Reshaping a minibinder against a bacterial helix-turn-helix domain

A tyrosine projects from a helix of the target, a bacterial HTH cro/C1-type domain-containing protein, with small alanines and positively charged arginines and lysines nearby. A helical minibinder of 75 residues is modelled against this site. All structures and outcomes here come from computation, not from measurements of affinity.

Target sequence: MTVAHKPRLTEELLNRLLATDKIDAYLNEEHIVDHDLTDYLRALLDTHDLKRAAVARESGLNATVVYDIFSGKSRPGRDHAIMLSIGLNCDLRETQRLLRLAGVSELWCKQRRDAIIIWCIEHGFDLAATDDELQRLGERPLLQSK

Starting binder: GPSEEELRRLRRNMRDMQLLMRILAELPPDVRERIVAKMRRVVPSLSPEAMDGMPSAFDAAYDEVQAEVAEEEAQ

Modelled complex:
Amino acid sequence: MTVAHKPRLTEELLNRLLATDKIDAYLNEEHIVDHDLTDYLRALLDTHDLKRAAVARESGLNATVVYDIFSGKSRPGRDHAIMLSIGLNCDLRETQRLLRLAGVSELWCKQRRDAIIIWCIEHGFDLAATDDELQRLGERPLLQSK
Amino acid sequence: GPSEEELRRLRRNMRDMQLLMRILAELPPDVRERIVAKMRRVVPSLSPEAMDGMPSAFDAAYDEVQAEVAEEEAQ
Repeated sequence: MTVAHKPRLTEELLNRLLATDKIDAYLNEEHIVDHDLTDYLRALLDTHDLKRAAVARESGLNATVVYDIFSGKSRPGRDHAIMLSIGLNCDLRETQRLLRLAGVSELWCKQRRDAIIIWCIEHGFDLAATDDELQRLGERPLLQSK
Repeated sequence: GPSEEELRRLRRNMRDMQLLMRILAELPPDVRERIVAKMRRVVPSLSPEAMDGMPSAFDAAYDEVQAEVAEEEAQ
């Protein structure tokens, strides 16, 4: 799988769908998101020029768990998927697609904890800096999540 | 003495080695041995240059062996 352009946010894609007069036009214009988490994760390694050891190092996840996730032997929970996106140097668009492919909810700017995480992603914070902001603002950190 | 950049590189390589060794320790012995054998062909020594390439060599060997195992289990 090759890494395409940055994914559209869900609301952007929905607006395009609602604006079309013909479903065929929409389907021809938009690339349907790949629904295989492991394929996307490997594409992100290529996009960001990373090895799985670096992802384990930067995500705070156990290395065996990271390799199991990349091989499809394990699926991450939501906070682990967010940590994984941080370890992969994902932007918001990539993070939201990763979360959807992992089968968990996207980050939502109307939820306090999620808004903090979105803000940290947009400002390039690593895991430690993100958890510092979460704790400073009274929210549960990512690193100690289950 | 070594520069700050050289020290960061060494610490990163040591952390990566520890991570890879932990993964190997948790794999079945026959799978572990196959991964190590493939790595020895690509990374024959533990020079600083070889250590920089260790994660790439490991990932390639890991993927190859896991594909072999999956094929064997499908037989």

The binder meets the target with its first and third helices. Each trial alters the working design, the best so far, and is compared with it.

The first trial changes the binder's isoleucine 23 to methionine and aspartate 59 to glutamate. Ile23, in the first helix, rests against target Ala63 and Tyr67. Asp59, in the third, touches and hydrogen-bonds to both Tyr67 and target Arg52, with which it also forms a salt bridge. Predicted affinity is far lower, and no reliable complex emerges. Both side chains grow longer and may no longer fit, but their effects cannot be separated here.

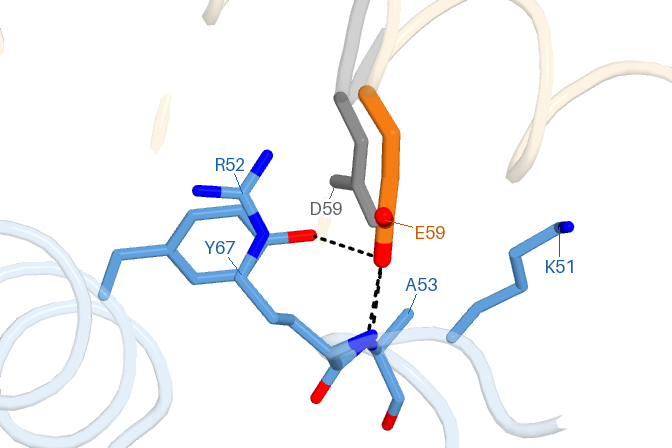
Aspartate 59 to glutamate near target Arg52 and Tyr67, with the old side chain gray, the new one orange and target residues blue. Throughout, dashed lines are the polar contacts of just the one model drawn; the description keeps to bonds found in a majority of the models.

Trial 2 changes serine 56 to alanine in the third helix, where the serine lies against target Lys51. Predicted binding is improved, and this becomes the working design. Alanine keeps the contact, while binder Asp16 gains one with target Ala53 and binder Leu19 with target Arg57. Alanine favors helices and suits the hydrocarbon stem of a lysine, so it may help the binder settle more closely.

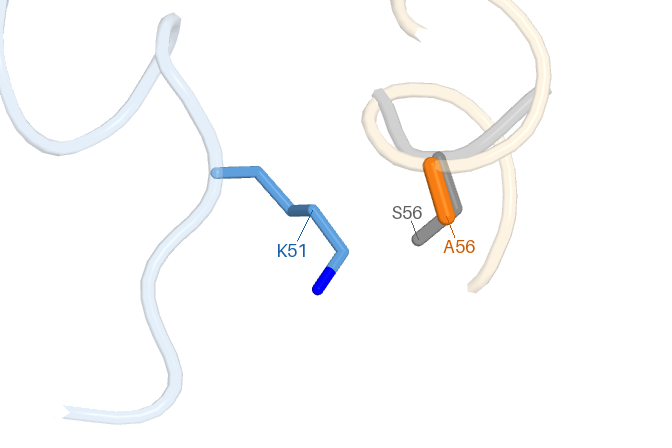
Serine 56 to alanine beside target Lys51.

Trial 3 pairs arginine 22 to leucine with glutamine 66 to tyrosine. Arg22, in the first helix, has no lasting contact with the target; Gln66, in the third, hydrogen-bonds to target Lys73. The pair is computed to be strongly unfavorable. Tyr66 keeps that bond and leans on the lysine, and binder Tyr62 also bonds to it, while Leu19 loses target Arg57. Leu22 makes no steady contact. These changes do little to explain so large a drop.

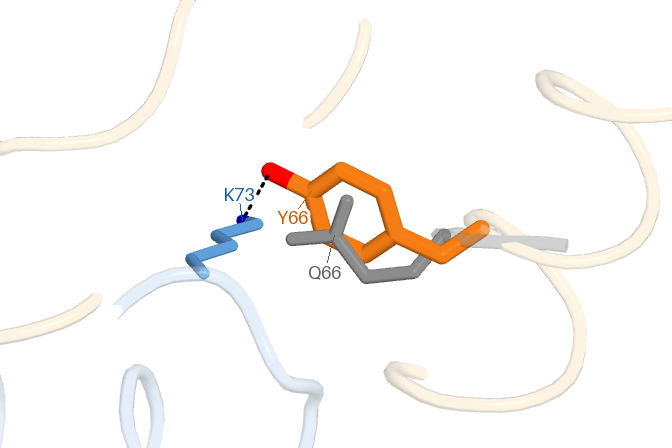
Glutamine 66 to tyrosine beside target Lys73.

In trial 4 the substitution is glutamate 26 to aspartate, at a first-helix residue that touches and hydrogen-bonds to target Thr64. Predicted binding is essentially unchanged, so the working design keeps glutamate. Aspartate makes the same contacts, suggesting that a shorter carboxylate can still reach the threonine.

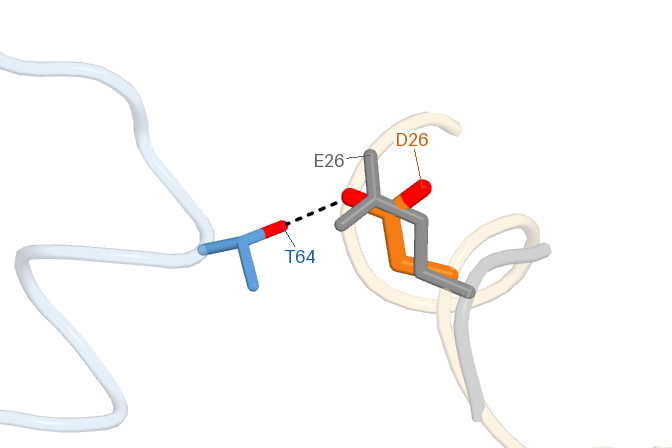
Glutamate 26 to aspartate beside target Thr64.

Trial 5 takes aspartate 59 to glutamate alone, at the center of the bonds to target Arg52 and Tyr67. It is predicted to be very harmful, and the binder finds no dependable placement. The charge is preserved, so geometry is the likely cause: an extra methylene could carry the carboxylate past its partners, which include the backbone of Arg52. This substitution may be enough to account for the first trial.

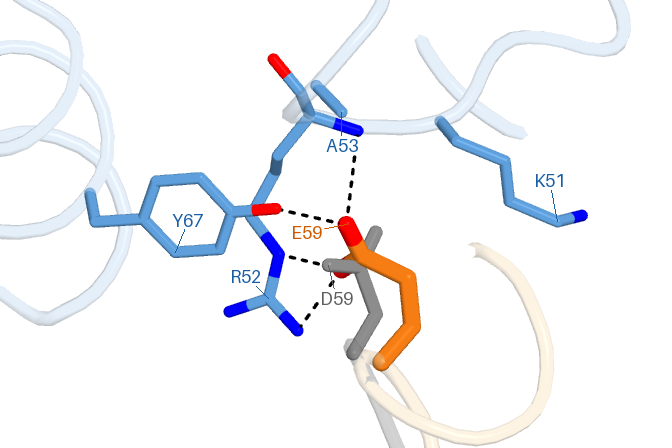
Aspartate 59 to glutamate among target Lys51, Arg52, Ala53 and Tyr67.

Trial 6 turns phenylalanine 58 to tyrosine, on a third-helix ring that presses against target Tyr67. Predicted affinity is much lower, with no trustworthy pose to inspect. The only addition is a hydroxyl, which may lack room or a bonding partner in nonpolar surroundings.

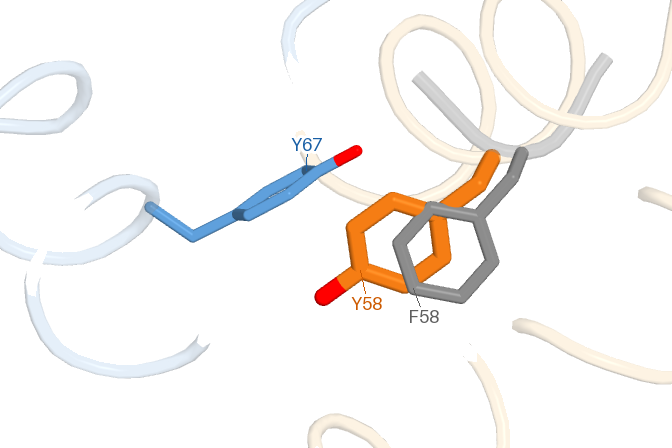
Phenylalanine 58 to tyrosine by target Tyr67, overlaid on the earlier pose.

Glutamate 26 to tyrosine, in trial 7, replaces the hydrogen-bond partner of target Thr64. Predicted binding is sharply reduced. The ring still touches Thr64, but the bond is gone, the binder shifts, and its Pro55 loses contact with target Ala53. A bulky neutral group seems a poor replacement for the carboxylate.

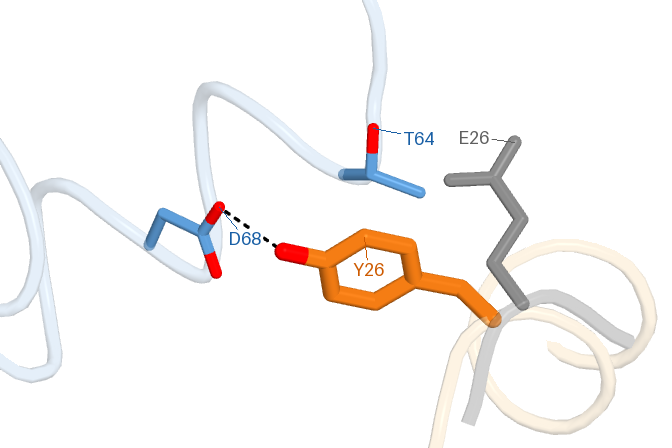
Glutamate 26 to tyrosine near target Thr64 and Asp68.

Trial 8 combines arginine 22 to tyrosine with glutamate 26 to phenylalanine. The arginine has no steady target partner, whereas the glutamate bonds to Thr64. Together they are computed to be highly unfavorable, leaving the binder's position uncertain. Phenylalanine cannot make that hydrogen bond, although the substitution at 22 may share responsibility.

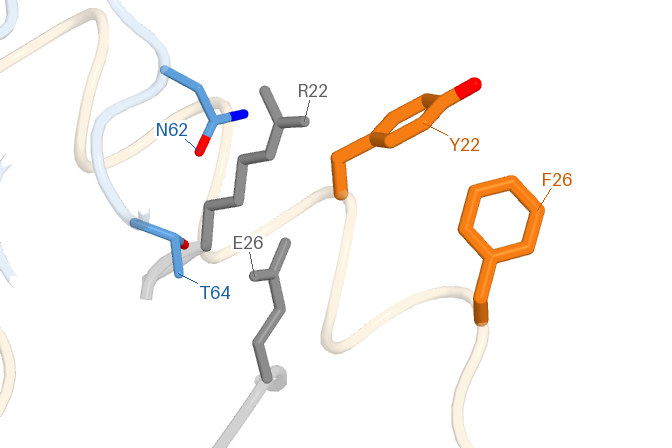
Arginine 22 to tyrosine and glutamate 26 to phenylalanine near target Asn62 and Thr64, overlaid on the earlier pose.

Trial 9 brings aspartate 16 to asparagine and phenylalanine 58 to leucine. Asp16, in the first helix, touches target Ala53 and forms a salt bridge with Arg57, while Phe58 meets target Tyr67. Predicted affinity is lower. Asn16 only grazes Arg57, and Leu58 lies against Ala53 instead of Tyr67. As the binder moves, its Arg12 leaves target Arg57 and its Leu19 trades Ala63 for Ala53. New links from binder Arg15 to target Glu58, and from binder Arg22 to the backbone of target Leu61, apparently do not compensate. The lost charge, the lost ring or both could be responsible.

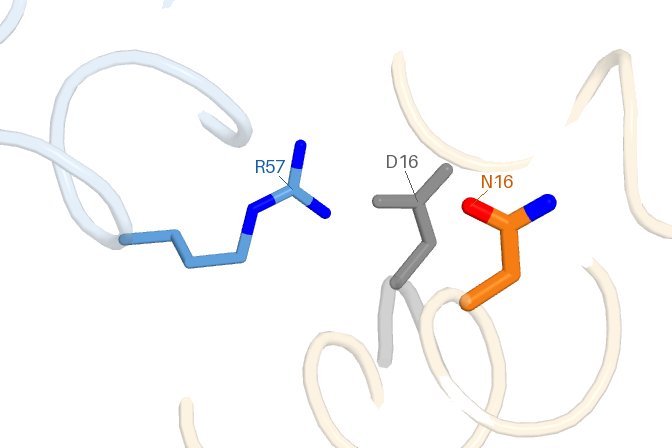
Aspartate 16 to asparagine beside target Arg57, with the old binder overlaid on the new pose.

Trial 10 makes arginine 22 to leucine by itself, at a position with no persistent target contact. Predicted binding is greatly reduced. Leucine just brushes target Thr64, while binder Asp16 loses target Ala53 and binder Gln66 loses its bond to Lys73. Direct contacts do not explain this; the arginine may support the binder's own structure. The result also means that Tyr66 cannot be blamed with any confidence for trial 3.

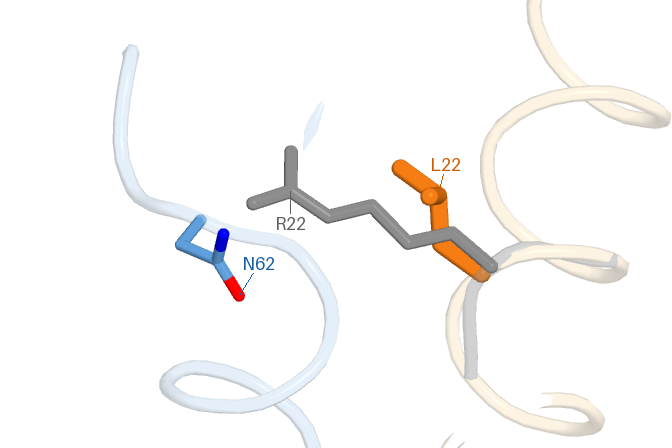
Arginine 22 to leucine near target Asn62.

In trial 11, aspartate 16 to valine replaces the residue that touches target Ala53 and pairs with Arg57. This is predicted to be severely harmful, and no convincing complex forms. Valine, like asparagine, cannot make a salt bridge, which points to a need for negative charge here. Its branched shape is also less suited to a helix.

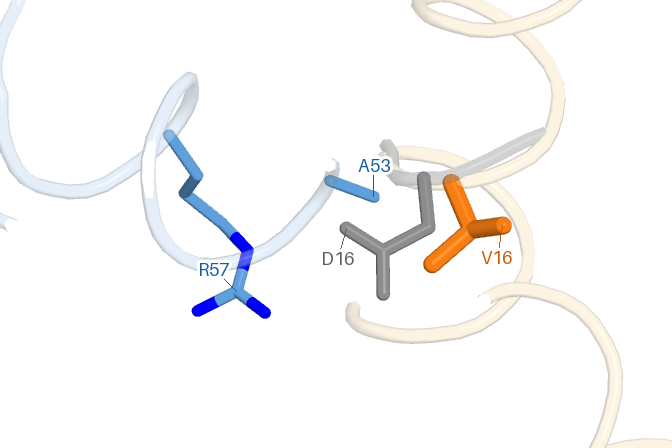
Aspartate 16 to valine near target Ala53 and Arg57, overlaid on the earlier pose.

Trial 12 changes aspartate 59 to glutamine, again at the link to target Arg52 and Tyr67. Predicted affinity is far lower, without a credible binding pose. Glutamine has the extra length of glutamate and lacks the charge, so both results suggest that this spot needs aspartate's short reach.

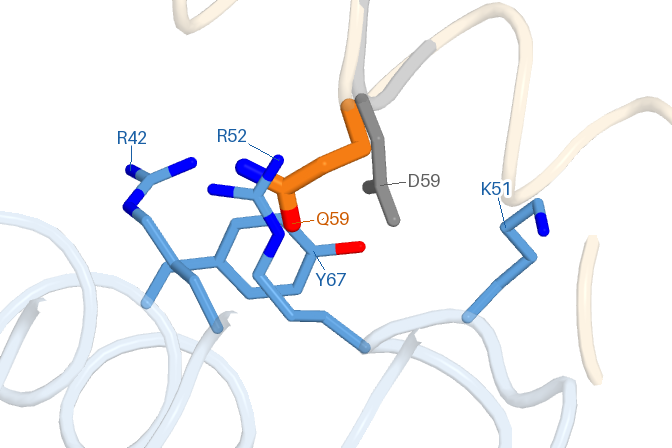
Aspartate 59 to glutamine among target Arg42, Lys51, Arg52 and Tyr67, overlaid on the earlier pose.

Next, trial 13 takes leucine 19 to phenylalanine, where the first helix lies against target Arg57 and Ala63. The substitution is computed to be very unfavorable. The ring keeps Arg57 but loses Ala63; binder Arg12 also parts from Arg57, and binder Asp16 from Ala53. The larger side chain probably props the helix away from the target.

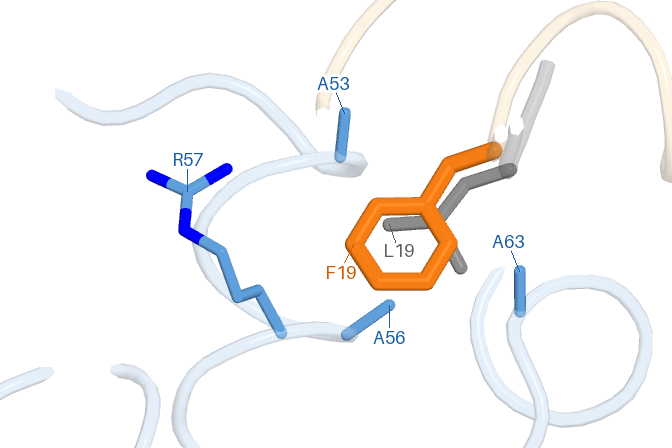
Leucine 19 to phenylalanine among target Ala53, Ala56, Arg57 and Ala63.

Trial 14 makes glutamate 26 to glutamine, at the residue that rests on and bonds to target Thr64. Predicted binding is markedly reduced. The hydrogen bond survives, but the close packing does not, and binder Leu19 loses target Arg57. Since aspartate is tolerated while glutamine and tyrosine are not, negative charge seems to matter, perhaps by strengthening the bond or complementing this basic surface.

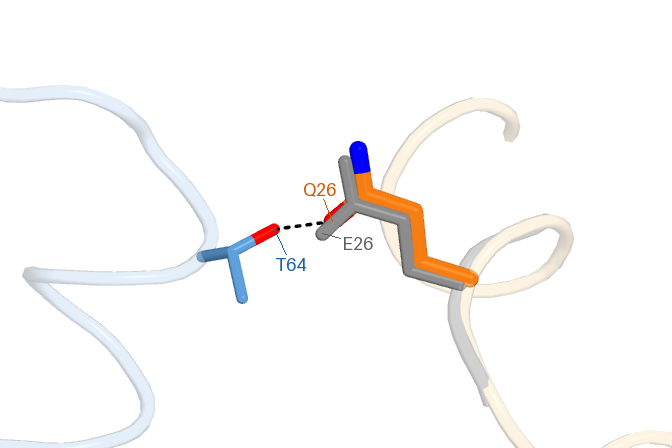
Glutamate 26 to glutamine beside target Thr64.

Aspartate 63 to glutamate, in trial 15, lengthens a third-helix residue that forms salt bridges with target Arg42 and Arg52. It is predicted to be highly harmful, and the complex is no longer modelled with confidence. Sitting between these arginines probably demands precise placement as well as charge.

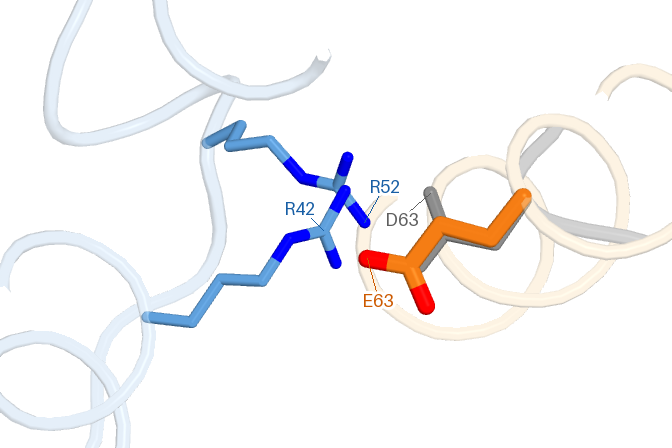
Aspartate 63 to glutamate by target Arg42 and Arg52, overlaid on the earlier pose.

Trial 16 joins glutamate 26 to leucine with aspartate 63 to glutamine. The old residues bond to target Thr64 and to Arg42 and Arg52, respectively. Predicted affinity is much lower, and no reliable arrangement appears. Each substitution removes a carboxylate from a position already found to be sensitive, so either might suffice.

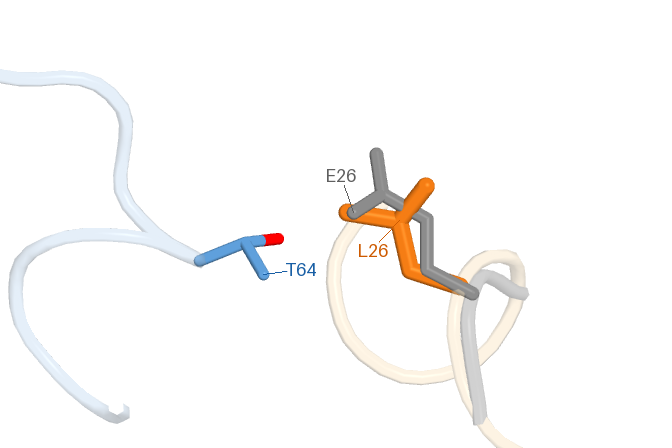
Glutamate 26 to leucine beside target Thr64, overlaid on the earlier pose.

Trial 17 combines arginine 12 to asparagine with isoleucine 23 to valine, both in the first helix. Arg12 lies against target Arg57, close to its like charge, and Ile23 touches target Ala63 and Tyr67. Predicted binding is improved, and both substitutions enter the working design. Asn12 and Val23 keep their packing partners. Binder Asp16 now also packs against Arg57, and binder Leu20 reaches Ala53 and Tyr67. Less repulsion and a smaller side chain may let the helix sit closer, though neither substitution can be credited alone.

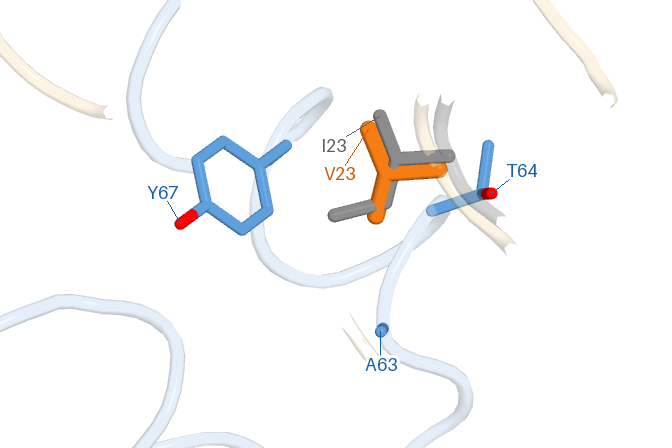
Isoleucine 23 to valine near target Ala63, Thr64 and Tyr67.

This is the best design overall, carrying serine 56 to alanine, arginine 12 to asparagine and isoleucine 23 to valine. Its interface is modelled with confidence, and its predicted affinity is far higher than that of the starting binder.

Final binder: GPSEEELRRLRNNMRDMQLLMRVLAELPPDVRERIVAKMRRVVPSLSPEAMDGMPAAFDAAYDEVQAEVAEEEAQ

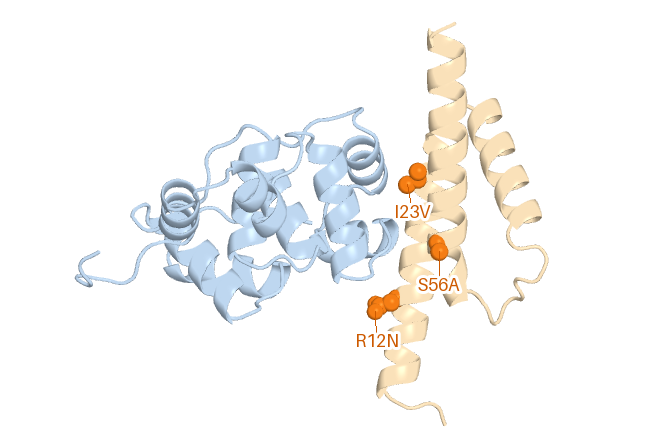
The final complex, with the target pale blue, the binder pale orange and the side chains that differ from the start as orange spheres.

Against this target, the predictions favor well-placed acids around a compact nonpolar patch. Binder positions 59 and 63 call for aspartate, the former facing target Arg52 and Tyr67, the latter Arg42 and Arg52; even glutamate is disfavored. Aspartate at 16 pairs with Arg57, and either acid serves at 26, opposite Thr64. The patch around target Ala53, Ala63 and Tyr67 is best met by the binder's Leu19, Leu20, Val23 and Phe58, with Tyr62 also on the target's ring and Ala56 against Lys51.

The predictions argue against neutralizing those acids, enlarging position 19, adding a hydroxyl at 58, or replacing Arg22 with leucine just because it seems idle. A neutral residue at 12 and a smaller one at 23 are favored as a pair. Every gain in predicted binding here comes with smaller side chains that keep their existing partners.